# Designing a minibinder for the arginine decarboxylase AaxB

Target, the bacterial pyruvoyl-dependent arginine decarboxylase AaxB: MEQTPNAVWASAGAAEGDTELNAFDNALLAAQVGNLNLIRISSVLPQNATVLDQPPQITPGSLVPTVYSVHVSARPGETVAAAVGIGVAEGSHGMIYESHGTSLDEVEASVRQMIDEGFARRGLCLKEVIVRSIEHKVERIGCAVAAVVLWWR

Starting binder, 70 residues: NDDAAARAEATRRLAEAVVEFLEEGYGARAHATLRPDGSWLVEGERDDPPARFTVDVGPDRWMDMIIEPL

The site on the target includes a hydrophobic patch (I39, L63, P65 and W152), an exposed strand edge around R40, and the N-terminal loop around Q3 and P5. The binder meets it mainly with its first helix and fourth strand.

All structures and binding effects here are computed, and only experiments could confirm them. Each variant is made from, and compared with, the best design so far, called the working design.

## Helix 1 and the hydrophobic patch

The first variant is F21I+D64Q. Binder F21 rests against target I39, L63, P65 and W152, while binder D64 only grazes target I39 and R40. The pair ranks far lower, and no reliable bound structure emerges. Isoleucine may be too short to replace the ring, but the two mutations cannot be separated.

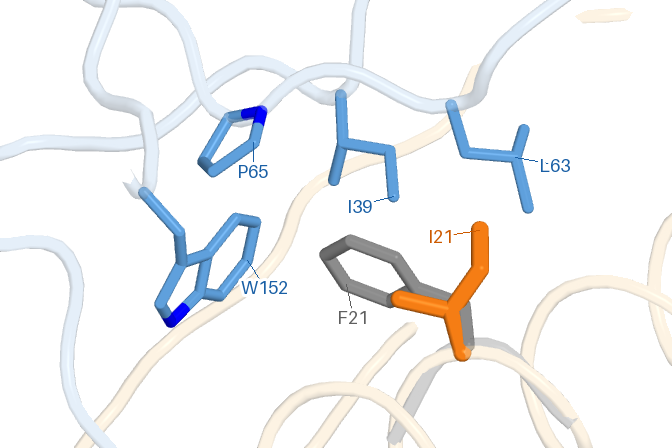
F21I laid onto the earlier design's pose, with the old side chain gray, the new one orange, and target I39, L63, P65 and W152 blue. The close-ups each come from a single predicted structure, whose polar contacts are dashed; the text goes by what most predictions agree on, which may be fewer bonds.

V18A+F21Y shortens a binder valine that brushes target L63 and adds a hydroxyl to the ring in the patch. It is predicted to diminish binding sharply, again without a dependable pose. Burying a hydroxyl among nonpolar groups could be costly, though V18A may contribute.

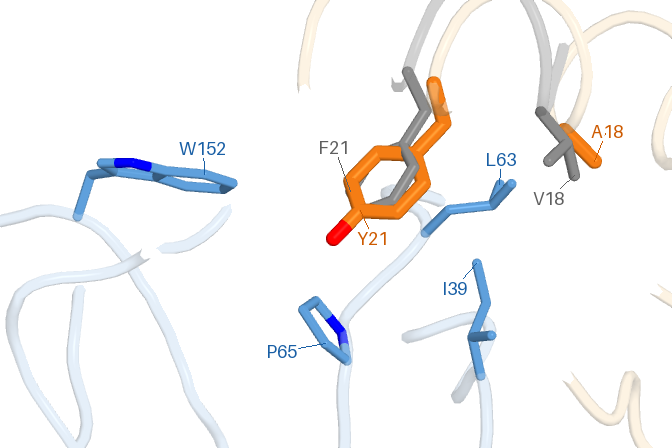
V18A+F21Y near target I39, L63, P65 and W152.

F21L changes only the ring that touches those four target residues. This is expected to hurt. Leucine keeps just the contact with target W152, and although binder A17 now meets target L63 and binder Y26 meets target P65, the design does not recover. Phenylalanine's broad face probably spans the patch as a smaller side chain cannot.

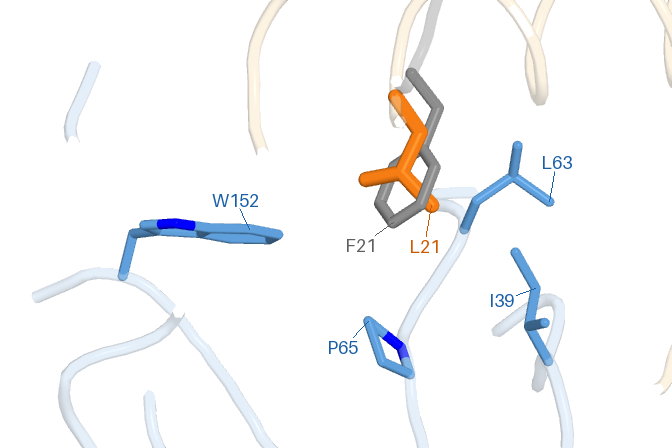
F21L beside target I39, L63, P65 and W152.

Y26I replaces a binder tyrosine lying against target P5 and W152. The variant ranks far lower, and its placement on the target is uncertain. Aromatic rings pack well against proline and tryptophan, a fit that a branched aliphatic group probably loses.

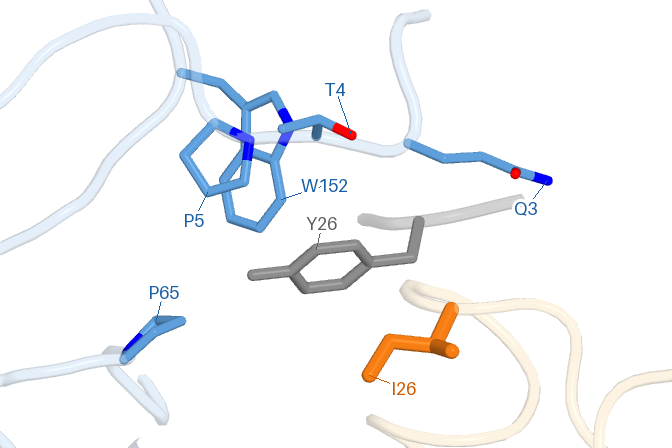
Y26I with target Q3, T4, P5, P65 and W152.

## Strand 4 and the end of helix 1

R61G removes a binder side chain that hydrogen bonds to target N37. The mutation is expected to enhance affinity and enters the working design. Glycine makes no lasting contact with the target, so the contacts do not explain the gain. Its backbone freedom may suit this part of the strand.

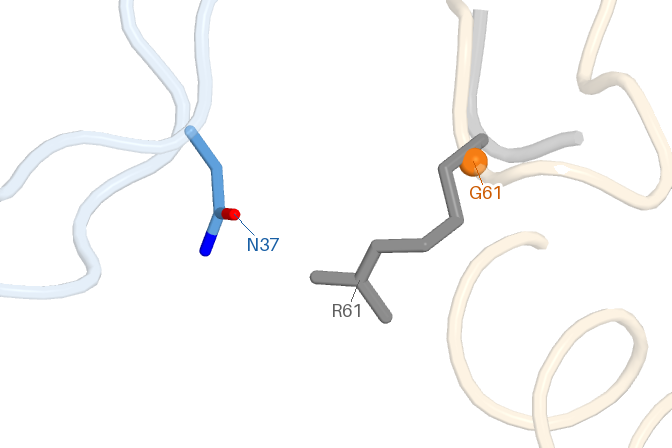
R61G near target N37.

Y26L tries leucine in place of the binder ring that meets target P5 and W152. Predicted binding diminishes greatly, with no trustworthy pose. Two aliphatic replacements now agree, suggesting that hydrophobicity alone is insufficient and that tyrosine's shape or reach matters.

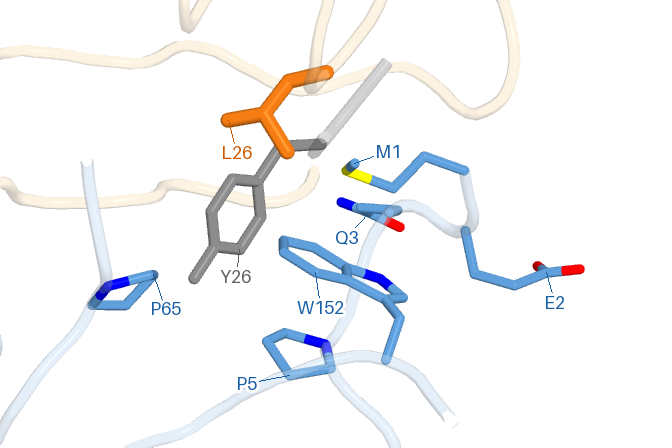
Y26L among target M1, E2, Q3, P5, P65 and W152.

D64E+I66E alters two strand positions, where binder D64 skims target I39 and R40 and binder I66 has no persistent target contact. This variant ranks higher, and both mutations are carried forward. Binder E64 packs against target R40, while E66 still lacks a steady partner. Extra negative charge near an arginine is plausibly useful, but this comparison cannot credit either mutation alone.

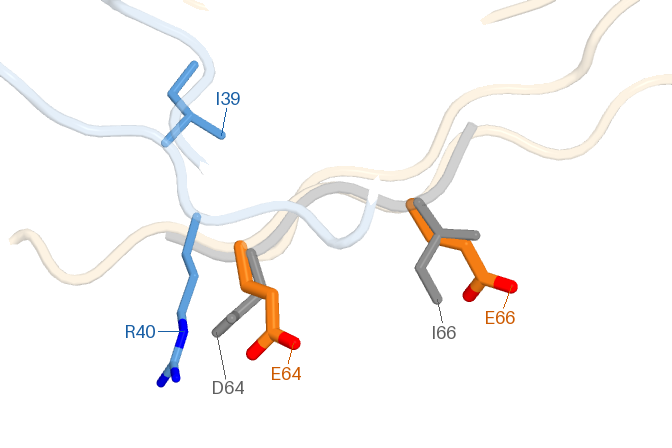
D64E+I66E near target I39 and R40.

G25R adds a long side chain to the binder helix, where glycine has offered a backbone hydrogen bond to target W152. It is predicted to boost binding and joins the working design. Arginine packs against target W151 and W152, and binder M65 shifts its contact from target I41 to P65. A long chain ending in a flat, positive group is a natural partner for tryptophan rings, which may account for the gain.

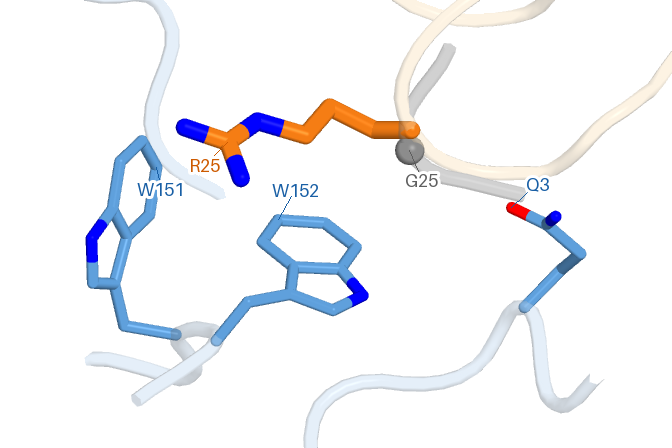
G25R beside target Q3, W151 and W152.

E64D shortens the binder glutamate that leans on target R40, restoring the original residue. The rank is essentially unchanged, and the working design keeps E64. Aspartate only grazes target I39 and R40, while binder M65 picks up target I39. The closer glutamate contact therefore seems dispensable, hinting that I66E contributed to the earlier gain.

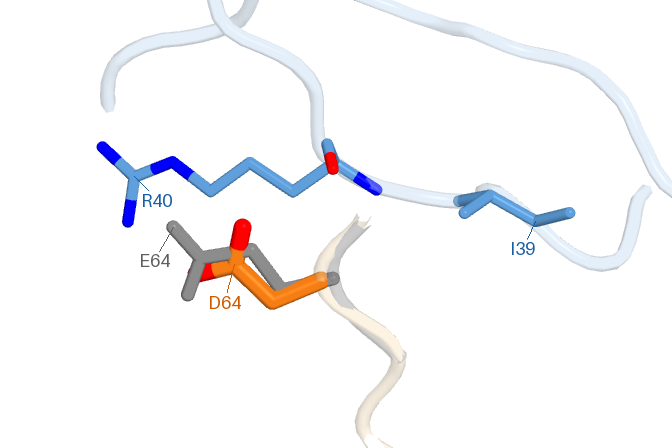
E64D next to target I39 and R40.

## The target's N-terminal loop

R46Y, in the binder's second strand, replaces an arginine that hydrogen bonds to the backbone of target Q3. It is expected to reduce affinity. Tyrosine makes only glancing contact with Q3, probably because its rigid ring cannot position a donor as the flexible arginine does.

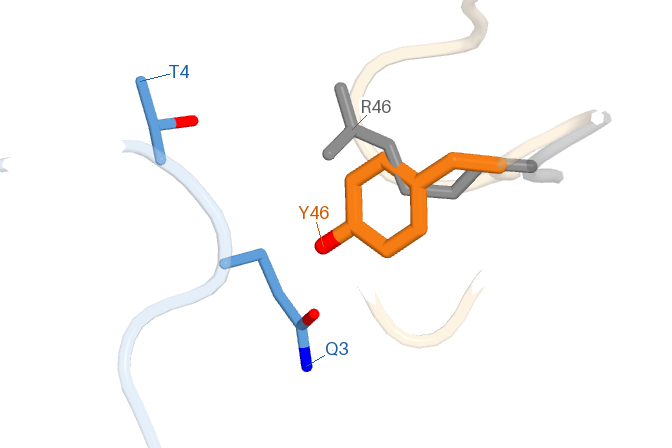
R46Y near target Q3 and T4.

G27D+R46F changes that same arginine along with a binder loop glycine that lightly touches target Q3. The pair is expected to hurt badly. Binder D27 packs against Q3 and hydrogen bonds to it, but F46 has no stable target contact. Binder M65 also trades target P65 for I41, which binder I67 loses. Losing the arginine's bond probably matters again, though replacing a loop glycine may add strain.

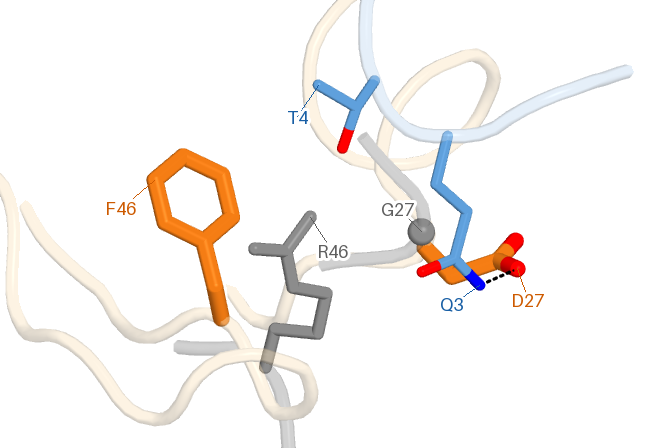
G27D+R46F with target Q3 and T4.

## Helix 1 and its neighbors on strand 4

E24L puts a hydrophobic residue at a binder helix position with no steady target contact. It ranks about level with the working design and is not kept. Leucine finds no partner either, although binder M65 regains target I41. This position seems to lie outside the packed interface.

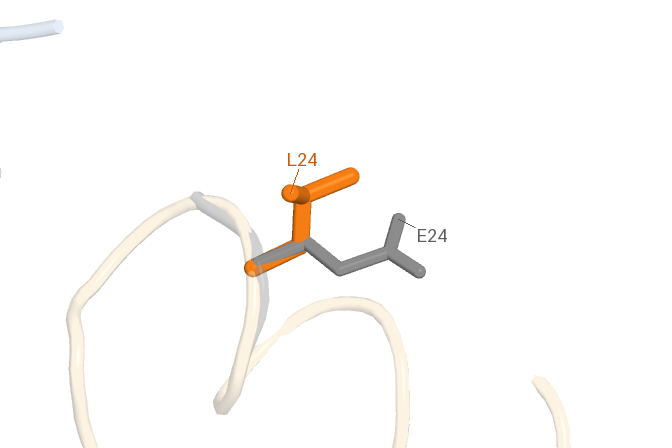
E24L, with no target residue close enough to be drawn.

V18I+F21Q enlarges the binder valine skimming target L63 and swaps the phenylalanine in the patch for a polar residue. Affinity is expected to fall steeply. Both new side chains pack on target L63, and Q21 hydrogen bonds to its backbone, but position 21 loses target I39, P65 and W152. As with F21L, lost coverage of the patch is a likely cause, though V18I is not tested alone.

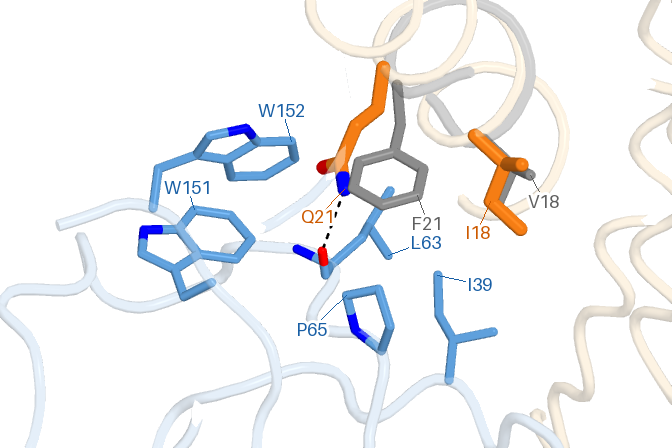
V18I+F21Q beside target I39, L63, P65, W151 and W152.

E24F offers a larger side chain in place of the binder glutamate that has no regular partner. Predicted binding is little changed, so E24 stays. The ring merely brushes target M1, apparently burying too little surface to matter.

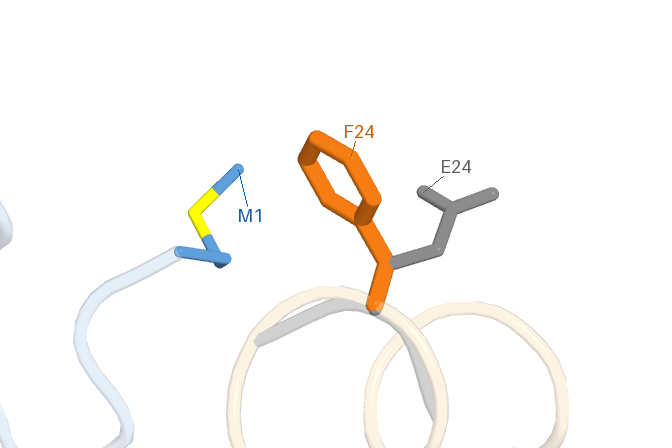
E24F near target M1.

R25N shortens the binder residue lying against target W151 and W152. This variant ranks lower. Asparagine keeps W152 but loses W151, supporting the idea that arginine's reach, and perhaps its charge, suits the tryptophan pair.

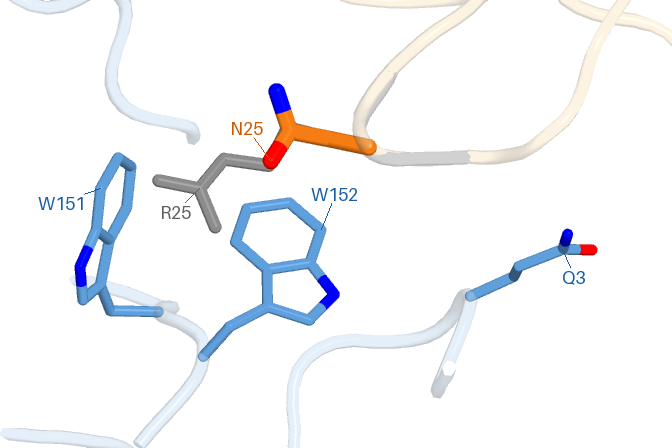
R25N with target Q3, W151 and W152.

R25M+M65K replaces that arginine together with binder M65, which packs on target P65 and forms a backbone hydrogen bond with target R40. The combination is predicted to diminish binding severely, leaving no credible pose. Lysine brings positive charge near both a nonpolar surface and target R40, while methionine lacks arginine's charged tip. Either could be responsible.

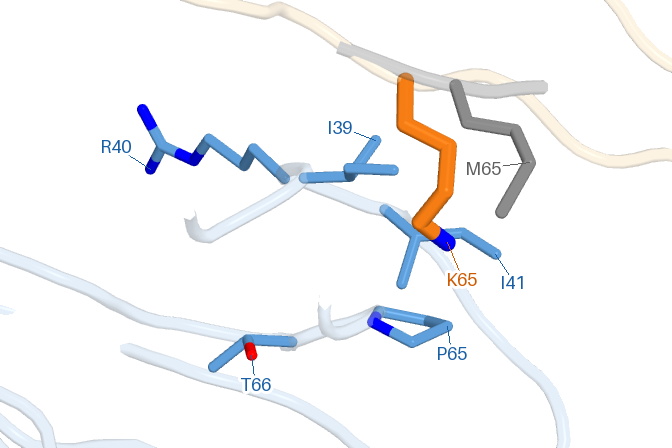
M65K laid onto the earlier design's pose, with target I39, R40, I41, P65 and T66.

R25Q+M63F pairs another replacement of the arginine on the tryptophans with a change to binder M63, which packs against target N37, I39 and L63 and also bonds to the R40 backbone. It ranks far lower, and the bound arrangement is unresolved. A rigid ring may crowd a space that flexible methionine fits, but the loss of R25 confounds that reading.

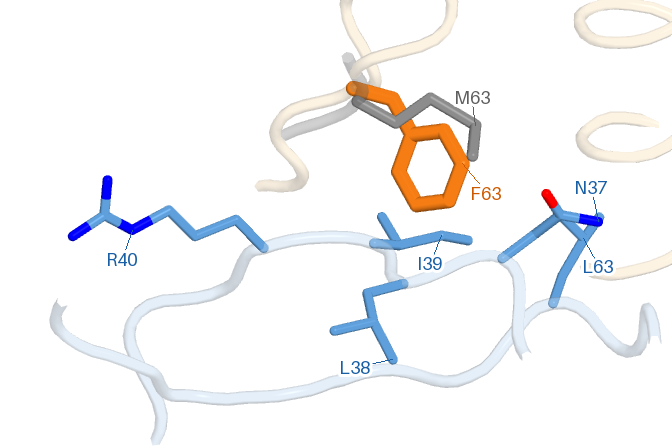
M63F laid onto the earlier design's pose, with target N37, L38, I39, R40 and L63.

## The whole interface

The best design carries G25R, R61G, D64E and I66E. It ranks far higher than the start, and its interface is predicted with confidence.

Final binder: NDDAAARAEATRRLAEAVVEFLEERYGARAHATLRPDGSWLVEGERDDPPARFTVDVGPDGWMEMEIEPL

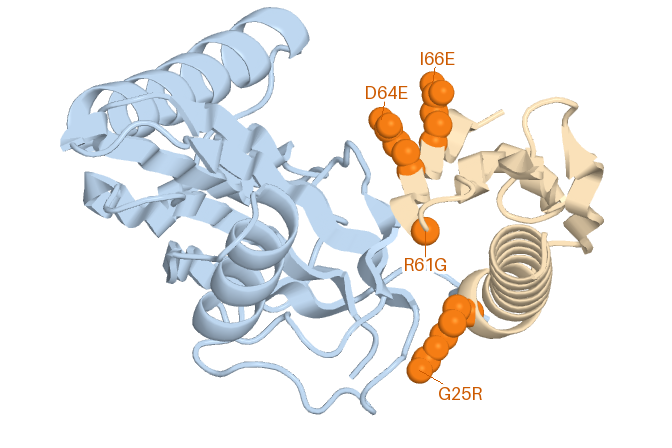
The final complex, with the target pale blue, the binder pale orange, and side chains that differ from the start as orange spheres.

The predictions favor two aromatic anchors on the binder helix: F21 across target I39, L63, P65 and W152, and Y26 against target P5, P65 and W152. They also favor two long arginines, binder R25 on target W151 and W152 and binder R46 reaching the backbone of target Q3.

Along the strand, binder M63 and M65 pair with the backbone of target R40 and pack beside it, flanked by binder W62 on target F24 and binder I67 on target I41. Keeping the methionines is prudent, although neither is changed alone. Glycine is preferred to arginine at binder position 61. Acidic residues at 64 and 66 are favored together, with either acid serving at 64.

The predictions argue against aliphatic replacements for either anchor, a shorter residue at binder position 25, and an aromatic ring at 46. Polar groups at 21 also fare poorly, though only in paired mutations, and added hydrophobic bulk at binder position 24 brings no expected benefit.